# A nanobody against a DinB-like protein from Bacilli

A loop tryptophan is the landmark of this site on the target, a DinB-like domain-containing protein from Bacilli. The starting nanobody gathers its CDR2 around that side chain, while CDR3 reaches toward histidines on the target's helices.

Target sequence: MNKKEMLLEECETSLAALLNRINSIPTRKRSLSIEADQRDKNFRDVLMHVCEWQAMLERWYREGMDGDLPAMPAPGYKWRDLALLNQQIWTNYQDVTLHHALKKLKLSHARVIRLIECHTNEELTTKKHFKWTKSSDLYTYFAANTFQHYRWALKACDIIALKIEKNIRMEKVK

Starting nanobody: EVQLVESGGGVVQPGGSLRLSCVASRISIGVGVDAWYRQTPGNQRDWLATINPFGLPYYADSVKGRFTVSRDNAKNTVYLQMNSLRPEDTALYYCRDEDGDYWGQGTLVTVSS

In silico complex, binder last:
Amino acid sequence: MNKKEMLLEECETSLAALLNRINSIPTRKRSLSIEADQRDKNFRDVLMHVCEWQAMLERWYREGMDGDLPAMPAPGYKWRDLALLNQQIWTNYQDVTLHHALKKLKLSHARVIRLIECHTNEELTTKKHFKWTKSSDLYTYFAANTFQHYRWALKACDIIALKIEKNIRMEKVK
Amino acid sequence: EVQLVESGGGVVQPGGSLRLSCVASRISIGVGVDAWYRQTPGNQRDWLATINPFGLPYYADSVKGRFTVSRDNAKNTVYLQMNSLRPEDTALYYCRDEDGDYWGQGTLVTVSS
Repeated sequence: MNKKEMLLEECETSLAALLNRINSIPTRKRSLSIEADQRDKNFRDVLMHVCEWQAMLERWYREGMDGDLPAMPAPGYKWRDLALLNQQIWTNYQDVTLHHALKKLKLSHARVIRLIECHTNEELTTKKHFKWTKSSDLYTYFAANTFQHYRWALKACDIIALKIEKNIRMEKVK
Repeated sequence: EVQLVESGGGVVQPGGSLRLSCVASRISIGVGVDAWYRQTPGNQRDWLATINPFGLPYYADSVKGRFTVSRDNAKNTVYLQMNSLRPEDTALYYCRDEDGDYWGQGTLVTVSS
């Protein structure tokens, strides 16, 4: 399997694993927020974080393929400002439901998969091939915002799910 | 709980070198942005270096050319190579996973003769 084929397979399996972990929590408890000293309090927070990074990737891709150098990670933010950017993303999506977040992630995933499929294995894996990816390659940009981010999200959601599961067990013991 | 564990701190003479490591548990490094900060008593944590999701490094002016940040996704580890150390580099050094807002406990670096 070449790197393009491996990327597409990793995207499918990692997304499925993430969704399966969330779906393992009873529907009535799935939207609970945990108490924790961390930004993301519930599954919606994690999913919208991943979604917004994919939206940023799509903007970089569109602008970059049009011949521009996109503002990265976002207009008004440098990479040193990422904590501020991520907090702003969190703030922006507090009114999105888990149901909508799941739908948004699935649609965003499909759009990114279509972008991957438009490129040959050589185009994806040749460093410095596209000016906007600088010294890196397109594969790295796609991998970071798909299967690698889904694996991060799975672990983040596992922390949330474990706390929800503990609360469910405590309710049943009563 | 997510844990980030720094190691590699110690006592070194001016001009010396140290390599710090930050190992993550319960999260995958290499997805988001990983950063190094340092703190002296009574002061805020100062940003030093960031490695973005694509492996590109960024540095504060105070450490540019002396410090190198890198990441090994297979080992779930972020590194800070510190060369040409100065007494002013004496501090508690922290790693941070900027993607999930997780901090390590810190590792102490002392630069003195």

All structures are predicted, and each effect comes from comparing modelled interfaces, not from measurement. Numbering is sequential along each chain and follows no antibody scheme. Every mutation is made in the binder, on the best design so far, called the incumbent.

## The edge of CDR1

Trial 1 makes R26G in CDR1, with no predicted change, and the starting design stays the incumbent. The arginine only grazes target K155, and glycine has no lasting contact. Elsewhere, contacts are both gained and lost, apparently to little net effect.

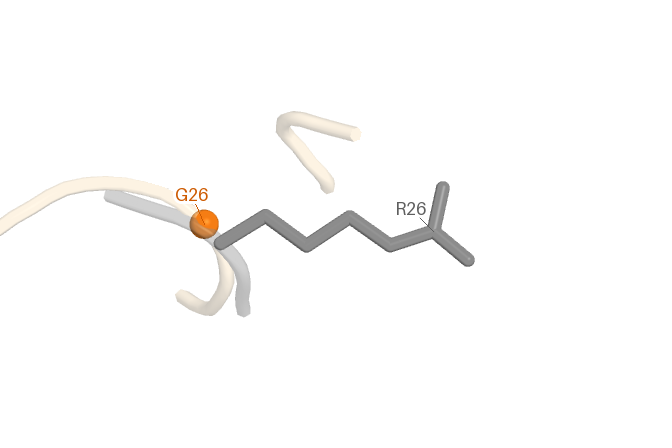
R26G, with the old binder laid onto the new pose and no target residue near enough to draw; close-ups show old side chains in gray, new ones in orange and target residues in blue. Throughout, dashed lines are the polar contacts of just the one model drawn; the discussion ignores those that don't recur across predictions.

## The L82 patch and the histidines of the target

Trial 2 combines V33I in CDR1 with E98G in CDR3 for a large predicted gain, and becomes the incumbent. Isoleucine gives up valine's contacts with target W79 and L82. Glutamate lay against target L82 with a backbone hydrogen bond to N86, whereas glycine only skims that patch.

The pose shifts, bringing binder T50 onto target W79 and binder D99 into a salt bridge with target R39. Removing a long, charged side chain may let the nanobody settle differently, but neither mutation can be credited alone.

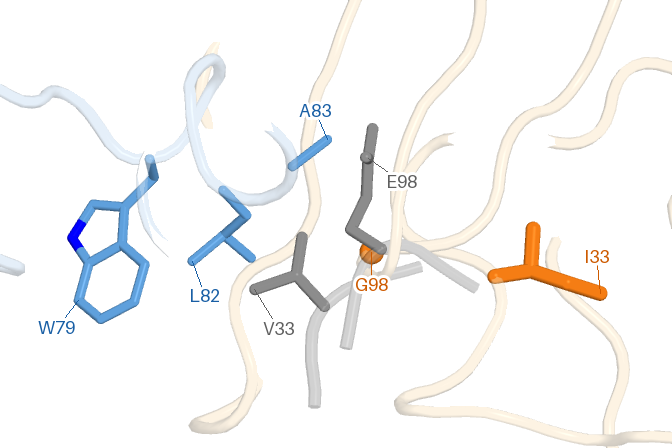
V33I and E98G beside target W79, L82 and A83.

Trial 3, D99N in CDR3, is predicted to improve binding and is carried forward. The pose shifts again. In place of the salt bridge, asparagine makes a backbone hydrogen bond to target R39, hydrogen-bonds to H49 and H149, and rests against H49 and W152. Binder S28, V31 and D34 also pick up contacts. A neutral amide, able to both donate and accept hydrogen bonds, may suit these aromatic surroundings better than a carboxylate.

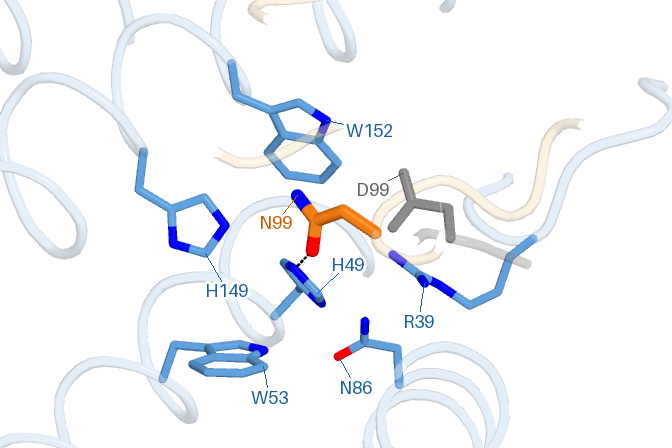
D99N among target R39, H49, H149 and W152.

## CDR2 around target W79 and K134

Trial 4 pairs N52V with L56E in CDR2, and the calculation disfavors it. Valine still meets target W79, but glutamate loses leucine's contact with target K134 and only brushes S135. Binder T50 also leaves W79, amid other rearrangements. Either mutation could be responsible, and neither is kept.

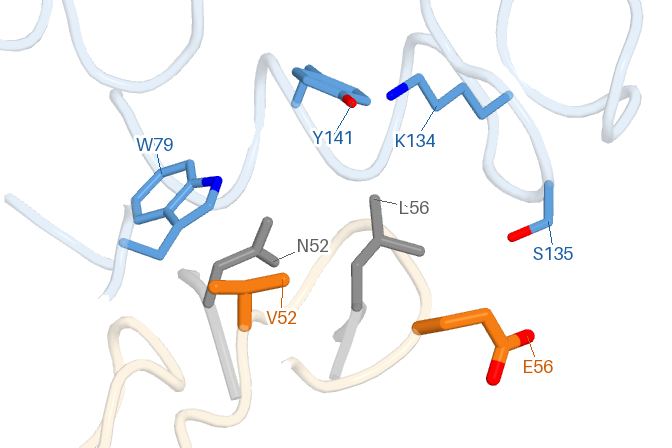
N52V and L56E with target W79, K134, S135 and Y141.

Trial 5, L56M with Y58F, is neutral in the calculation, so the incumbent stands. Methionine keeps target K134 and also reaches Y141. Phenylalanine stays against target W79 without tyrosine's hydrogen bond, which suggests that the hydroxyl contributes little.

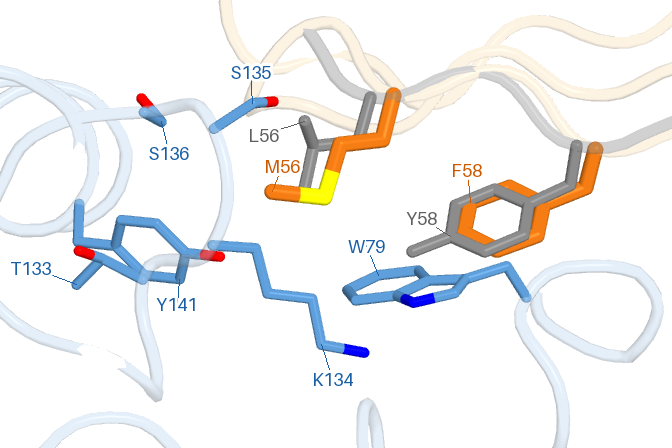
L56M and Y58F near target W79, K134 and Y141.

## The rim and the aromatic patch

Trial 6 introduces R96V and Y102W in CDR3, a pair predicted to impair binding and therefore dropped. Binder position 96 loses a marginal contact with target A83. Tryptophan still lies against target Q38 but lacks the hydrogen bond that tyrosine made. That bond may matter in this pose, or the arginine may help shape the loop.

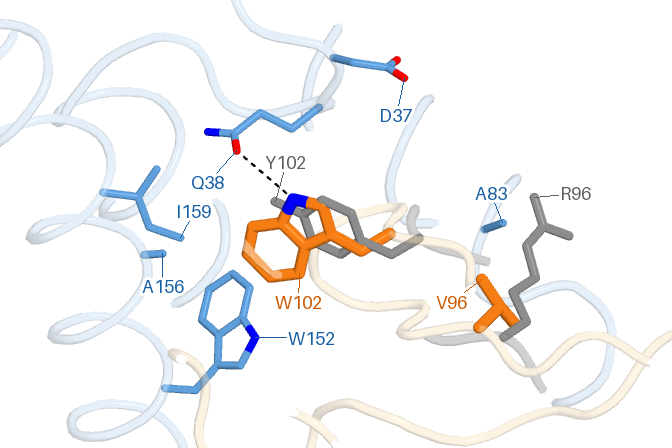
R96V and Y102W with target Q38, A83, W152 and I159.

In trial 7, S28N in CDR1 and F54P in CDR2 leave predicted binding about the same and are not adopted. Binder position 28 moves from target W152 to K155, where it forms a hydrogen bond. Binder F54 spans target W60, W79, T140, Y141 and A144, of which proline retains only Y141. The mutations may offset each other, or the ring may contribute less than its contacts suggest.

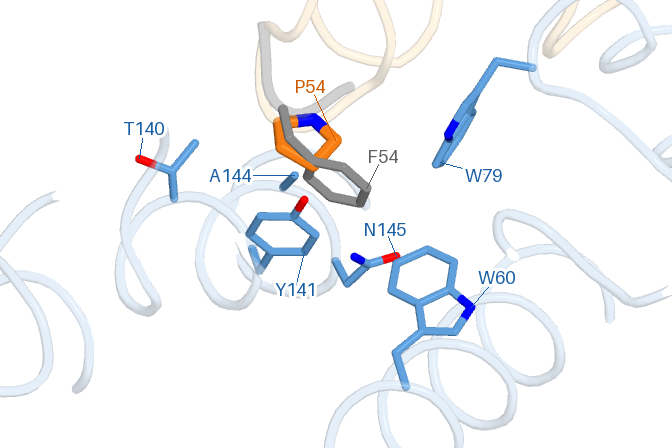
F54P facing target W60, W79, T140, Y141 and A144.

## CDR3 between target L82 and W152

Trial 8 makes G98L alone and gives a predicted loss. Leucine keeps the backbone hydrogen bond that glycine now makes to target N86, and adds contact with L82 and A83. Binder V31 and I33 gain contacts too, but S28, D34 and T50 lose theirs. The bulk probably disturbs how the other loops sit, and the incumbent is unchanged.

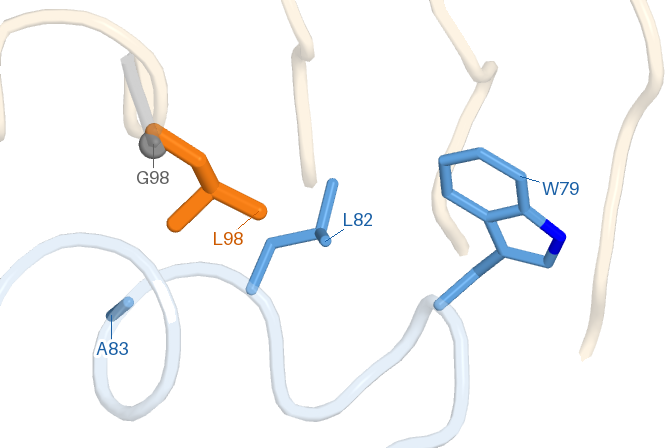
G98L beside target W79, L82 and A83.

Trial 9, G98S with G100S, is predicted to stabilize the complex and becomes the incumbent. Binder S98 touches target L82 and A83 while preserving the backbone bond to N86. Binder position 100, previously just within reach of target R39, now hydrogen-bonds to W152. Binder V31 regains target Q148, although S28 and Y102 lose packing. Serines plausibly add contact without crowding, but their separate shares are unknown.

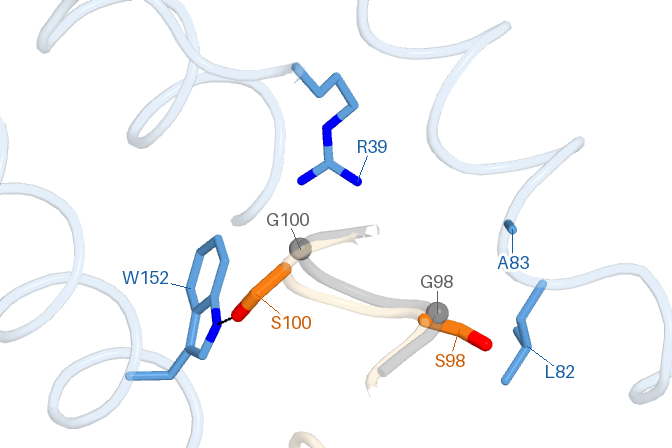
G98S and G100S with target R39, L82, A83 and W152.

Trial 10 tries D34E in CDR1 with S100M in CDR3; it is predicted to destabilize the complex and is set aside. Glutamate loses aspartate's contact with target L82. Methionine spreads over target Q38, W152 and A156 but gives up the hydrogen bond to W152. The added nonpolar contact seems not to repay what is lost.

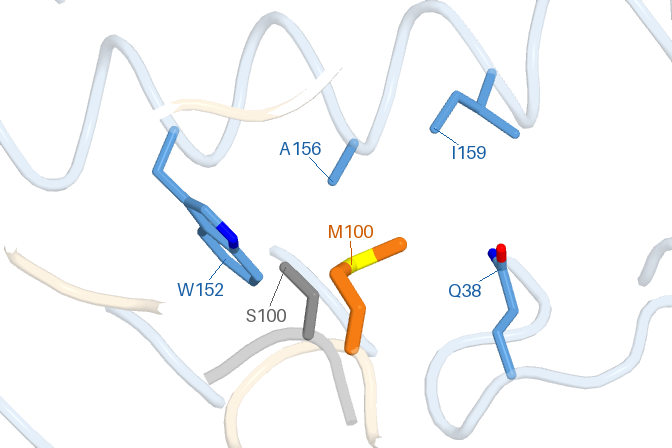
S100M near target Q38, W152, A156 and I159.

## The target's W79 and R39 loops

Trial 11, N52V with L56I, is disfavored by the calculation. Valine remains on target W79, but binder T50 and P53 come away from it, and isoleucine only grazes the target's K134 loop. As in trial 4, a β-branched residue at position 52 may unsettle CDR2, although both trials also alter position 56.

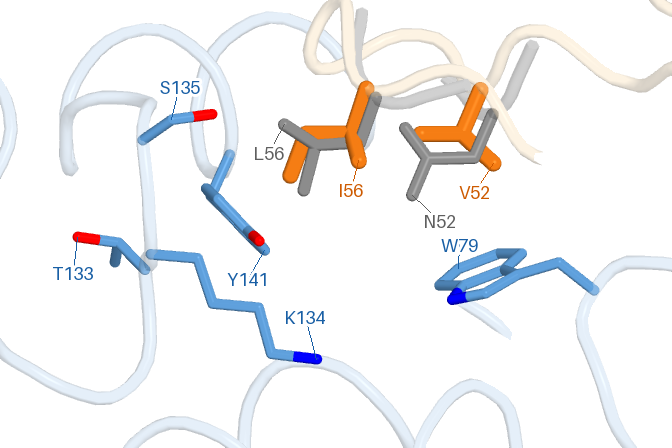
N52V and L56I with target W79, T133, K134, S135 and Y141.

Trial 12 places N99P and Y102R in CDR3, and a large predicted loss follows. Proline keeps the backbone bond to target R39 and the contact with W152, but loses the hydrogen bonds to H49 and H149. Binder S100 also loses its bond to W152. Arginine, replacing a loosely engaged tyrosine, gains a salt bridge and a hydrogen bond with target D37. The broken network around position 99 is the likelier cause, though proline is not tested alone.

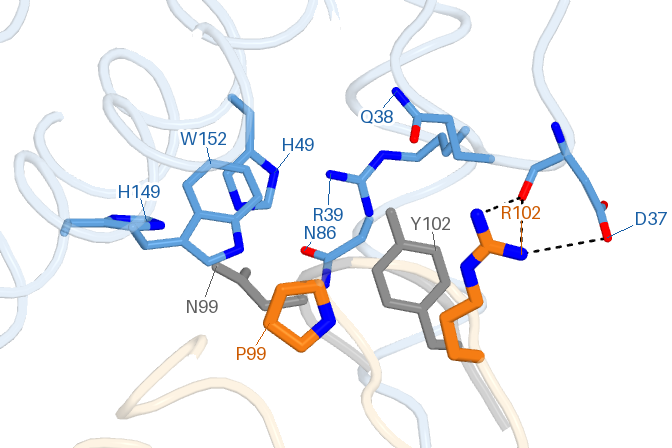
N99P and Y102R among target D37, R39, H49, H149 and W152.

## The binder's ring side chains and periphery

With S28D and Y58F, trial 13 shows no predicted change, and the trial 9 design remains the incumbent. Aspartate forms a salt bridge with target K155 where serine had no stable partner, and the ring at binder position 58 stays on target W79. A peripheral charge pair may gain little over contact with water.

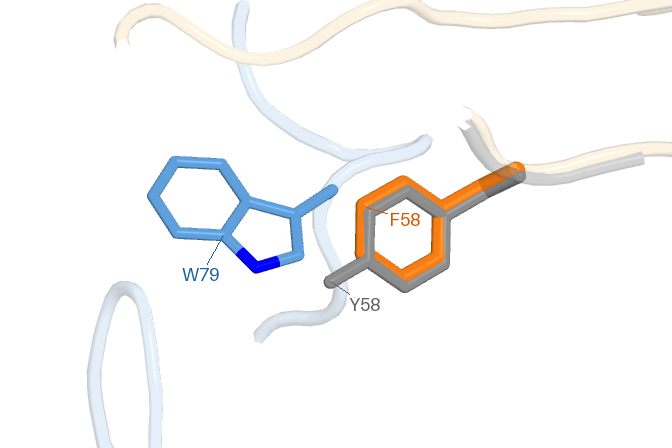
Y58F beside target W79.

Trial 14, F54L, comes out level with the incumbent in the calculation and is not kept. Leucine holds target W79, T140 and Y141 but not W60 or A144, while binder R26 gains a salt bridge with target D158. Together with trial 7, this suggests that position 54 need not be aromatic.

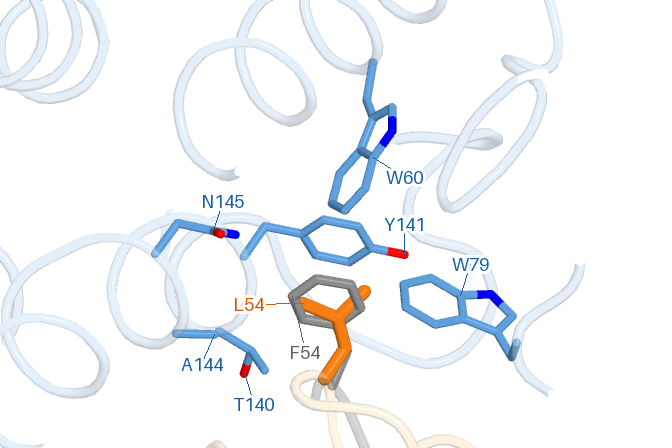
F54L facing target W60, W79, T140, Y141 and A144.

Trial 15 makes Y102F, which is neither favored nor disfavored, so tyrosine stays. In this incumbent the tyrosine only brushes target Q38 and I159, and phenylalanine is similarly loose near Q38. The hydroxyl appears to have little left to do.

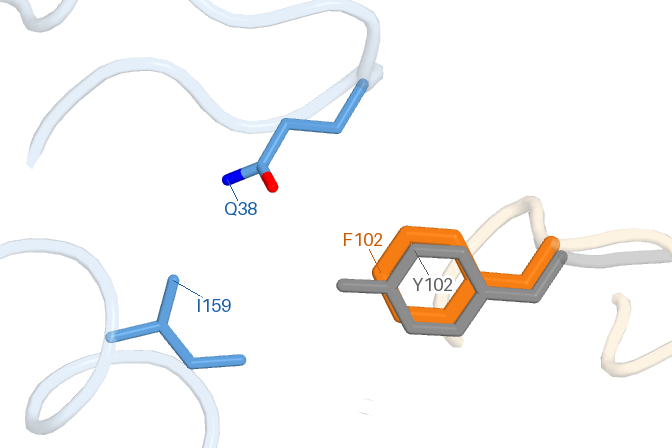
Y102F near target Q38 and I159.

Trial 16 combines L56Q and Y102E, with no clear predicted effect, and the incumbent holds. Glutamine trades contact with target K134 for hydrogen bonds to Y141 and the backbone of T133. Glutamate finds no lasting partner, while binder D101 gains a bond to the backbone of target R39. The new polar contacts may simply balance the lost packing.

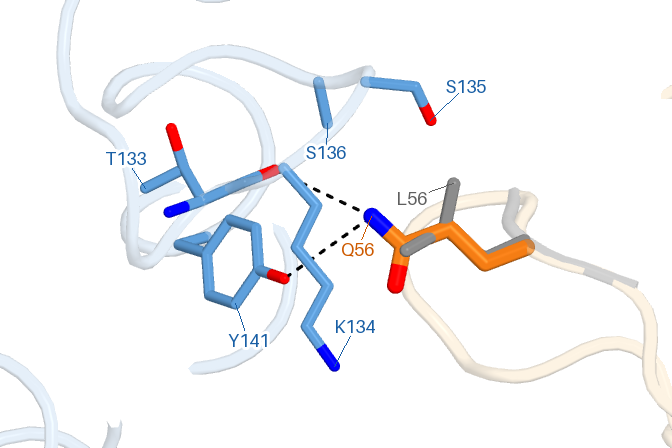
L56Q beside target T133, K134, S135 and Y141.

Trial 17, P53Y in CDR2, leaves predicted binding essentially unchanged and is not adopted. Proline touches target W79, whereas tyrosine reaches target W53, apparently an even exchange of one tryptophan contact for another.

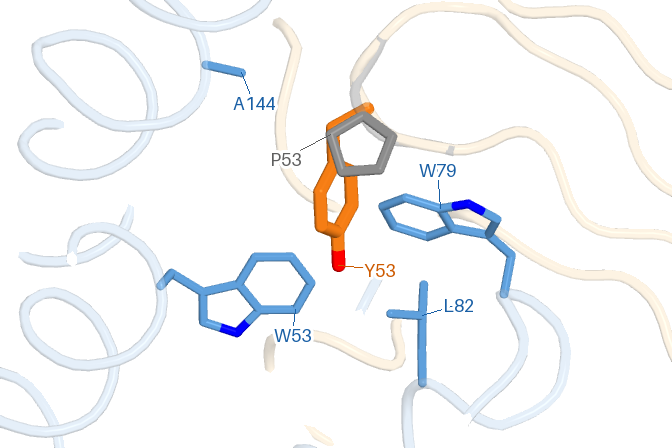
P53Y with target W53, W79, L82 and A144.

## The whole interface

The best design is that of trial 9. It carries V33I, E98S, D99N and G100S, and shows a large predicted gain over the start, with a confidently modelled interface.

Final nanobody: EVQLVESGGGVVQPGGSLRLSCVASRISIGVGIDAWYRQTPGNQRDWLATINPFGLPYYADSVKGRFTVSRDNAKNTVYLQMNSLRPEDTALYYCRDSNSDYWGQGTLVTVSS

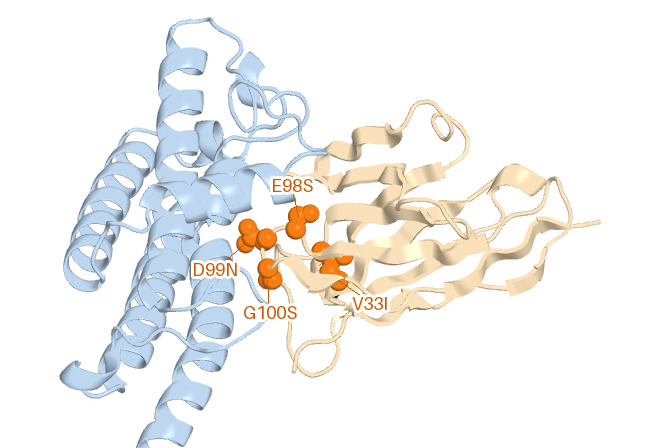
The final complex, with the target in pale blue, the binder in pale orange and side chains that differ from the start as orange spheres.

The predictions favor a compact, neutral, polar stretch in CDR3. Binder position 99 is best as asparagine, bonded to target H49 and H149, and this is the only gain traced to a single mutation. Small neighbors suit it: serine at 98 against target L82, A83 and N86, and serine at 100 bonded to W152.

Around that core, binder V31 supplies a nonpolar contact with target Q148, H149 and W152. Binder D34 meets target L82, framework W47 meets target R80, and binder L56 meets target K134. Binder T50, N52, P53, F54 and Y58 surround target W79, with other nonpolar or aromatic side chains tolerated at 53, 54 and 58.

The calculation disfavors leucine at 98 and, most strongly, the pair containing proline at 99. Valine at 52, D34E with S100M, and R96V with Y102W also warrant caution, though that evidence comes only from paired mutations. Added polar contacts at the rim bring no predicted gain in the combinations tried, so preserving the histidine bonds and the fit around target W79 comes first.